User: The surface my minibinder covers on hypoxanthine-guanine phosphoribosyltransferase takes in a helix, nearby strands and the loops around them.

The target sequence is: MSADLEHIRQIMREADCLYTEAEVEAAIARVGAQITAEMAETNPVVFCVMNGGLIFSGKLLTHLQFPLEASYLHATRYRNETTGGDLFWKAKPEVSFIDRHVLIIDDILDEGHTLSAIVDFCKHAGARQVHTAVLIDKEHDRKARPDLKADYTGLPCIDRYVFGYGMDYKGYWRNAAGIYAVKGM

The starting binder, 70 residues long, is: SNRPMTFESVKAFLEGIFSYFSDFLNYLLENEKKYKGEEKEEAEEDIFQARDGLAILIKLIDEVERRIAQ

Here is the predicted structure of the unmutated complex.
């Protein structure tokens, strides 16, 4: 990657902070409590979506103080314009989830095409139930389906170009301590 | 309950993901010369993302290790 590092630094310097680290960590704890209240007795399989979901997953898991089987998956959607719902797997789920409760963890529900495809995959492959948790729900009307929502949502977010806590700017700033919006965007 | 999600088991889970990205990165680097055109651009992006994932995991594992030490 040969990105202009000065530009990348400037993006952070000019970004608007939408949520501080403290606010994000409080939201993660609340989501953890919500999941625990509803799923503690289900012995679920938890799938952490790579890469965007990595930071949220690592932090959220420390709040899930009940039996669960943690795993990961890594998928992208095919890049051509004719491929609506197909997934390209870089890492398929290796833990069996047939007749299991499944929790899928990702960083953001933007349009939701990839997340919806993963949910559909798990359901069609035999999951008992599939639940979703996202750190951020981006508020707009471009959702893959009308009224598409995750089962657990950390924070709402205005329709801007955001980064931090797994969300990236051109592959950078997933590790930013807070949620930021690119200036003017 | 079978076993609670302890900080030790979170650490082990994160270490497993670290191994996935490490193996993925090694595979990409060993095969780098074979990629051409759009496949080369895709491989370069995958290399960057694997390195990004490893860097994130180092910080997360360190954070969990500090919680274990408490």

How should I judge mutations to it?

Advisor: Compare each mutant with the incumbent, the best design up to that point. All effects on binding are estimated from modeled structures, and none has been tested by experiment.

User: Will the target be bound less tightly after Phe13Asn?

Advisor: Yes, far less tightly, by prediction. Phe13, on the binder's first helix, rests against the target's Cys48, Leu61, Ala70 and Ser71. With asparagine, the binder cannot be placed reliably. A small polar amide probably cannot fill the largely nonpolar patch that the ring covers.

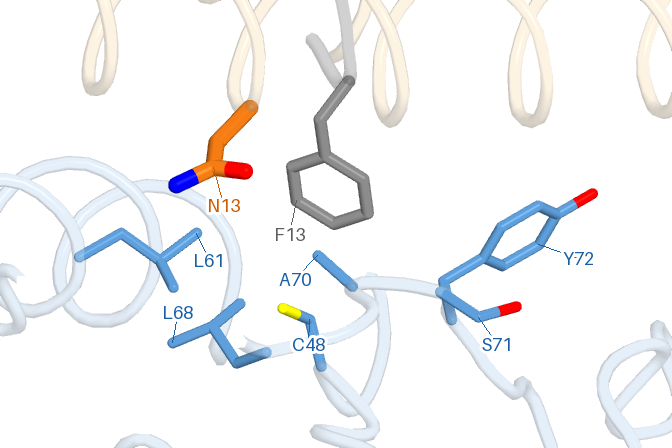
Phe13Asn, with the old side chain gray, the new one orange, and target residues Cys48, Leu61, Leu68, Ala70, Ser71 and Tyr72 blue. These views use one predicted model apiece and draw its polar contacts as dashes; the text follows the consensus of the predictions, so the two can differ.

User: I'm planning to introduce Glu63Gly. What happens to binding?

Advisor: Predicted binding decreases sharply. Glu63, on the binder's second helix, forms a salt bridge with target Lys59, and the mutant has no dependable binding arrangement. Glycine removes the charge and also tends to destabilize helices, so either effect could be responsible.

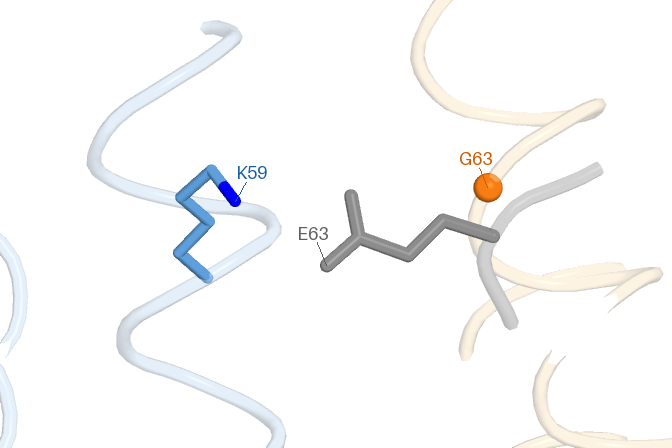
Glu63Gly beside target Lys59.

User: Would the Arg3Asn mutant bind more weakly than the incumbent, or more strongly?

Advisor: Probably neither; the predictions are roughly equal. Arg3, in the binder's opening loop, only grazes target Phe66, Pro67 and Leu68, and asparagine just brushes Pro67. There seems to be little contact to lose.

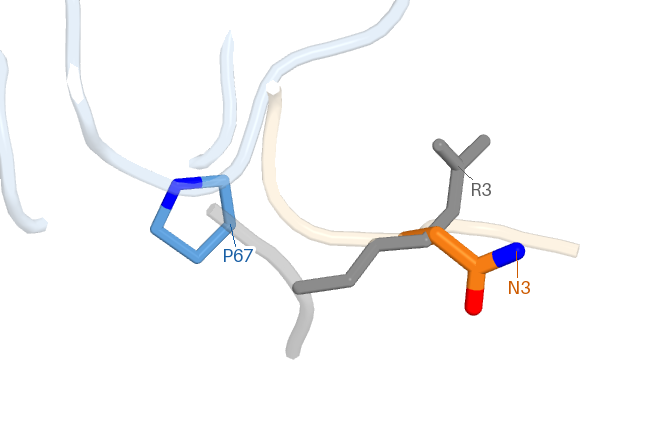
Arg3Asn near target Pro67.

User: Would Asp52Glu outcompete the incumbent for the target?

Advisor: Plausibly not; they look evenly matched in the models. Asp52, on the binder's second helix, pairs with target Arg174. The longer glutamate keeps that salt bridge and also lies against the arginine, without evident benefit.

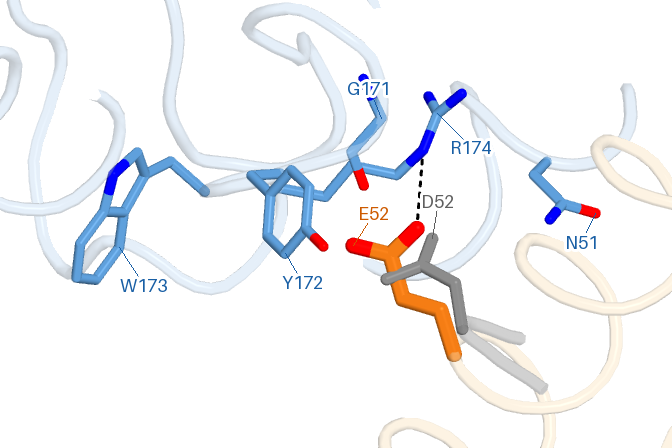
Asp52Glu with target Arg174 and nearby Asn51, Gly171 and Tyr172.

User: Will the target be held less tightly after Arg3Trp?

Advisor: No, about equally tightly, as modeled. Like arginine, tryptophan only skims target Phe66 and Pro67, although binder Pro4 now settles against target Gln65. Even a large ring apparently finds little to hold here, and the starting design remains the incumbent.

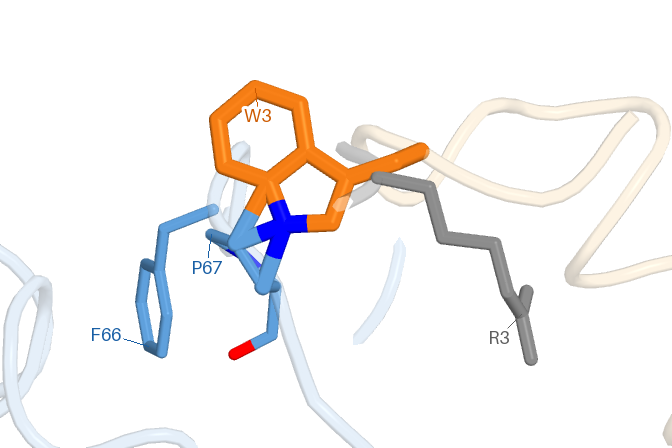
Arg3Trp near target Phe66 and Pro67.

User: What happens to binding if I introduce Met5Leu, Val10Asn and Phe48Tyr together?

Advisor: Binding is expected to fall steeply. In the incumbent, loop residue Met5 lies against target Leu61 and Leu68, first-helix Val10 against target Leu61, and second-helix Phe48 against target Met1 and Gly171. The mutant yields no trustworthy complex. A polar asparagine facing a leucine is a reasonable suspect, but the three effects cannot be separated.

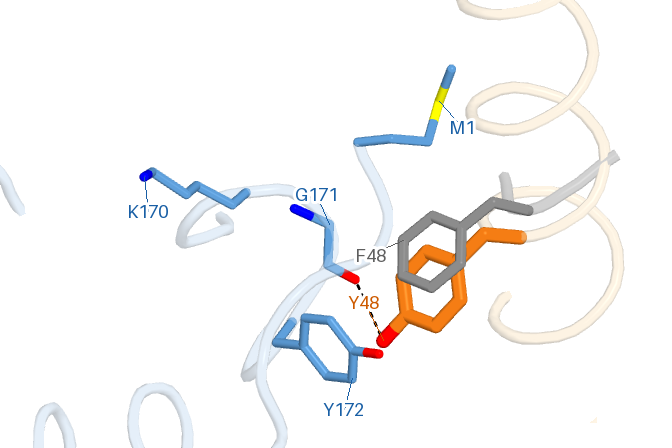
Phe48Tyr, one of the three mutations, with target Met1, Lys170, Gly171 and Tyr172.

User: Would Met5Phe bind more weakly than the incumbent, or more strongly?

Advisor: Much more strongly, the prediction says. Phenylalanine keeps methionine's contacts with target Leu61 and Leu68 and reaches Ala70 as well. Elsewhere, binder Tyr20 gains a hydrogen bond to the backbone of target Lys90. The broad, rigid ring probably covers this hydrophobic patch more fully than a flexible methionine does. This mutant becomes the incumbent.

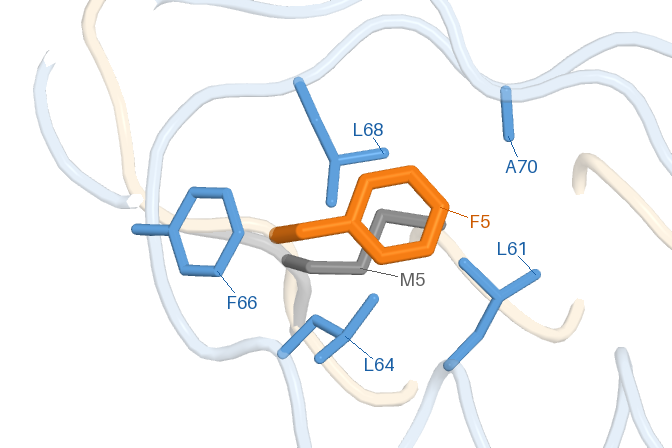
Met5Phe among target Leu61, Leu64, Phe66, Leu68 and Ala70.

User: Would adding Gly16Thr let the binder outcompete that incumbent?

Advisor: Yes, plausibly, and by a wide computed margin. Gly16, on the binder's first helix, has no consistent target contact, while threonine lightly touches target Tyr72. Its neighbors gain steady packing: binder Phe13 with target Tyr72, binder Ile17 with target Leu54, and binder Tyr20 with target His74. Threonine's own contact seems too slight to explain the gain, so replacing a flexible glycine may firm up the helix. The mutation is carried forward.

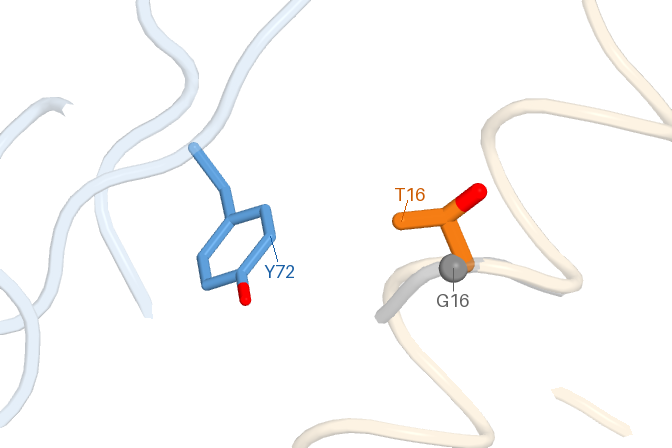
Gly16Thr beside target Tyr72.

User: Will the target be bound less tightly after Phe7Asn, Asp52Thr and Gly53Gln together?

Advisor: No, more tightly, according to the models. Gly53, on the binder's second helix, scarcely reaches target Asn51 and Leu54, whereas glutamine fits against both and hydrogen bonds to the Asn51 backbone. On the first helix, Phe7Asn trades packing against target Thr62 for glancing contact with Thr62 and Gln65. Asp52Thr gives up the salt bridge to target Arg174 and only brushes Gly171.

Binder Leu60 also gains steady contact with target Ile55, while target Asn51 loses its packing with binder Phe21 and its backbone hydrogen bond with binder Gln49. The new glutamine may outweigh these losses, but no mutant isolates it. All three mutations join the incumbent.

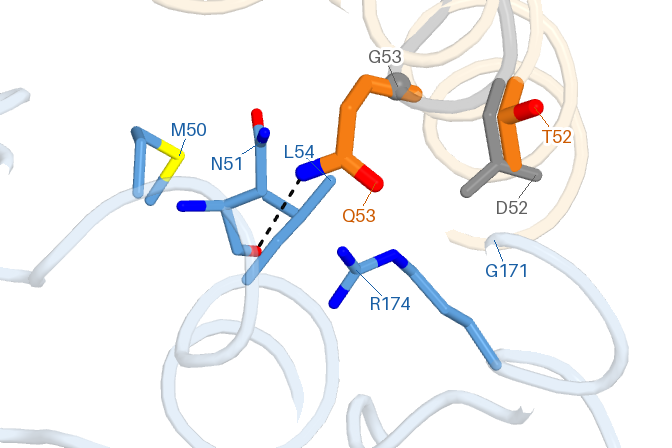
Gly53Gln and Asp52Thr with target Met50, Asn51, Leu54, Gly171 and Arg174.

User: I'm planning to introduce Phe13Leu. What happens to binding?

Advisor: Predicted binding stays put. Phenylalanine touches target Cys48, Leu61, Ala70, Ser71 and Tyr72, while leucine keeps only Ala70 and Ser71. Set beside the asparagine mutant, which has an earlier background, this suggests that hydrophobic bulk matters more here than the ring itself. The incumbent keeps Phe13.

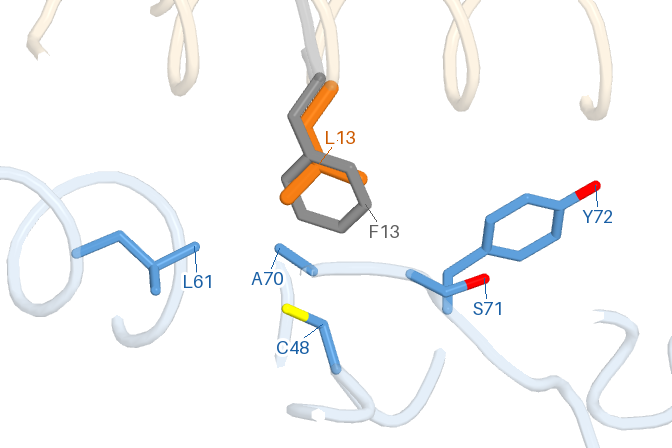
Phe13Leu with target Cys48, Leu61, Ala70, Ser71 and Tyr72.

User: Would Gln49Glu make a weaker binder, or a stronger one?

Advisor: Probably neither; computed binding is about equal. Gln49, on the binder's second helix, hydrogen bonds to target Arg174. Glutamate makes this a salt bridge but sits near the target's likewise negative Asp168. Binder Gln53 also loses its hydrogen bond to target Asn51, and binder Ile56 its contact with target Arg174. Gains and costs may cancel, and Gln49 stays.

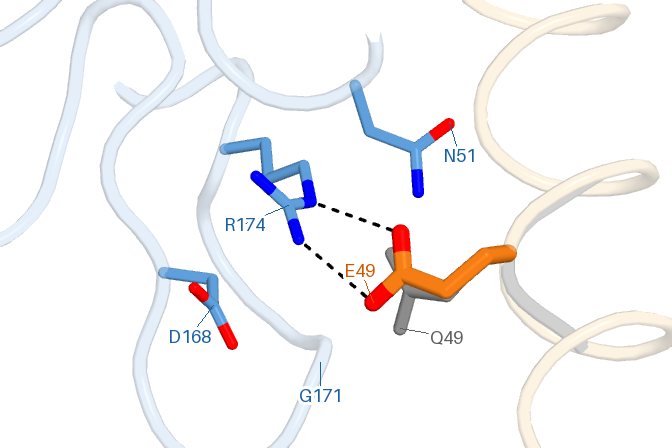
Gln49Glu among target Asn51, Asp168, Gly171 and Arg174.

User: Would the Glu42Asp mutant outcompete the incumbent?

Advisor: Plausibly not; they are predicted to be evenly matched. Binder Glu42 hardly meets target Arg79, while the shorter aspartate forms a salt bridge with it. Such pairs often add little when water competes for the charges, which may apply here. The incumbent is unchanged.

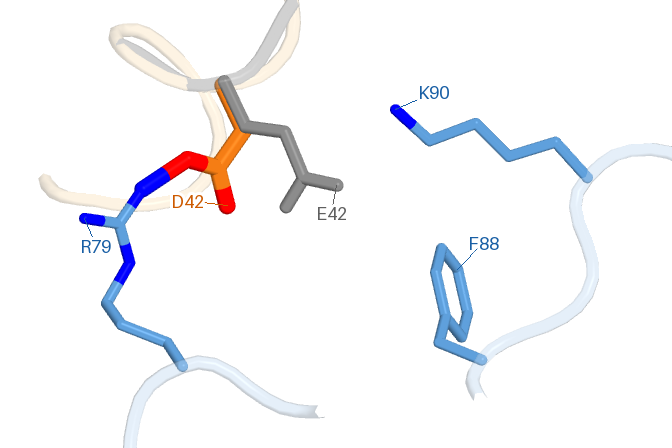
Glu42Asp with target Arg79, Phe88 and Lys90.

User: Will the target be bound less tightly after Leu60Lys?

Advisor: Yes, the modeled loss is large. Leu60, on the binder's second helix, nestles against Leu54 and Ile55 of the target helix. With lysine, no convincing placement emerges, probably because burying a charge against those nonpolar side chains is costly. Leucine stays.

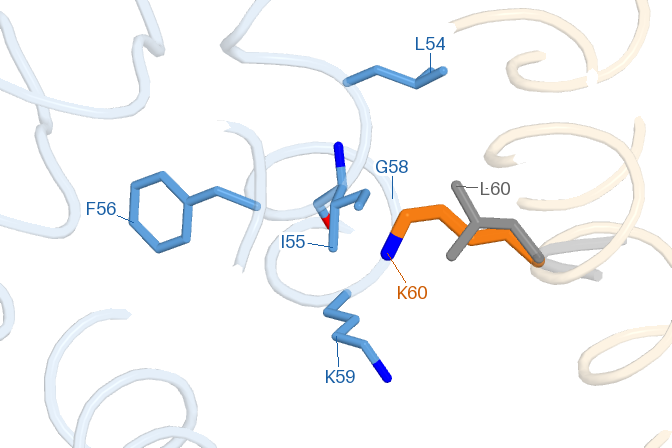
Leu60Lys, laid onto the incumbent's pose, with target Leu54, Ile55, Phe56, Gly58 and Lys59.

User: Suppose I introduce Val10Gln. What happens to binding?

Advisor: Binding is predicted to decrease. Binder Val10 sits against target Leu61 and Thr62; glutamine instead hydrogen bonds to the backbone of target Gly58. Binder Phe13 loses its packing with target Tyr72, binder Leu60 its packing with target Ile55, and binder Glu63 its salt bridge with target Lys59. The longer, polar side chain may nudge both helices out of place, so valine is retained.

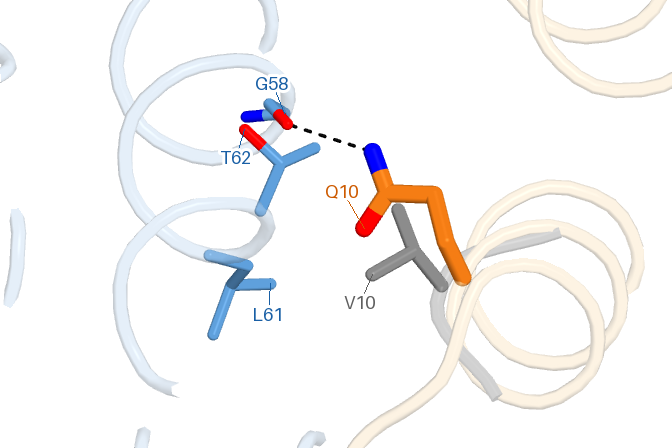
Val10Gln beside target Gly58, Leu61 and Thr62.

User: Would the Phe24Tyr mutant bind more weakly, or more strongly?

Advisor: Most likely neither; expected binding is much the same. Either ring at binder position 24 only skirts target His74 and Lys90, and the added hydroxyl appears to find no partner. The mutation is not kept.

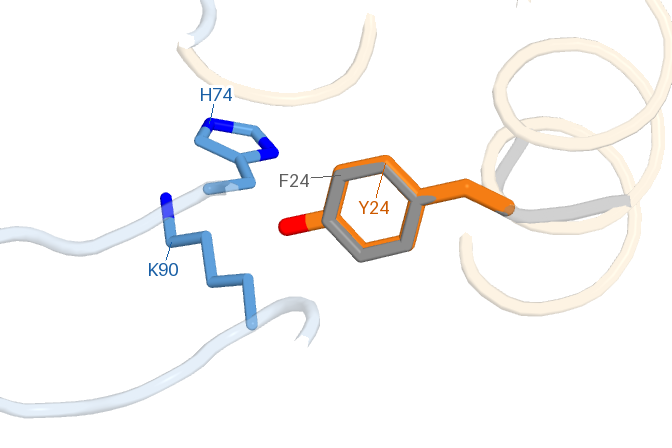
Phe24Tyr near target His74 and Lys90.

User: Which design comes out best overall?

Advisor: The one carrying Met5Phe, Phe7Asn, Gly16Thr, Asp52Thr and Gly53Gln. It is predicted to bind far better than the start, with a confidently modeled interface.

Its sequence is: SNRPFTNESVKAFLETIFSYFSDFLNYLLENEKKYKGEEKEEAEEDIFQARTQLAILIKLIDEVERRIAQ

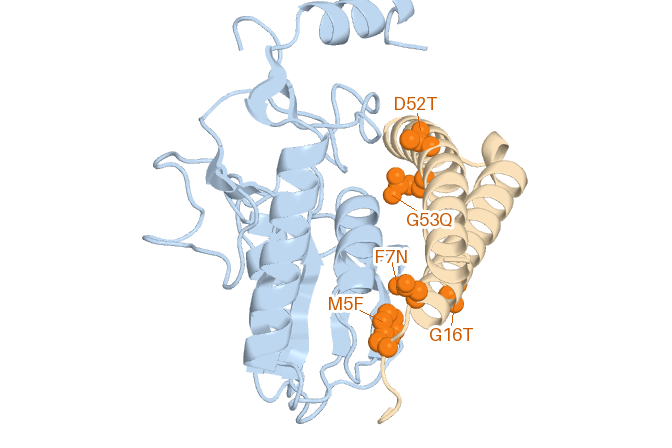
The whole final complex, with the target pale blue, the binder pale orange and the side chains that differ from the start as orange spheres.

User: What does this target want from a binder?

Advisor: The predictions favor a broad hydrophobic face. Around target Leu61 and Ala70, that means an aromatic ring at binder position 5, a compact nonpolar residue at 10, and phenylalanine or leucine at 13. Binder Ile17, Ile56, Leu57 and Leu60 gather around target Leu54, while binder Tyr20, Phe21 and Phe48 extend the coverage, though of these only Leu60 is varied alone. Threonine is favored over glycine at binder position 16.

Among polar contacts, the favored design pairs binder Glu63 with target Lys59, binder Asp46 with target Lys90, and binder Gln49 with target Arg174. Binder Gln53 reaches the backbone of target Asn51, although its support comes only from a combined mutant.

The predictions argue against polar or charged side chains at binder positions 10, 13 and 60, and against glycine at 63. They show little return from the substitutions at peripheral positions 3, 24 and 42, and favor preserving the nonpolar packing over adding a hydrogen bond or salt bridge at its expense.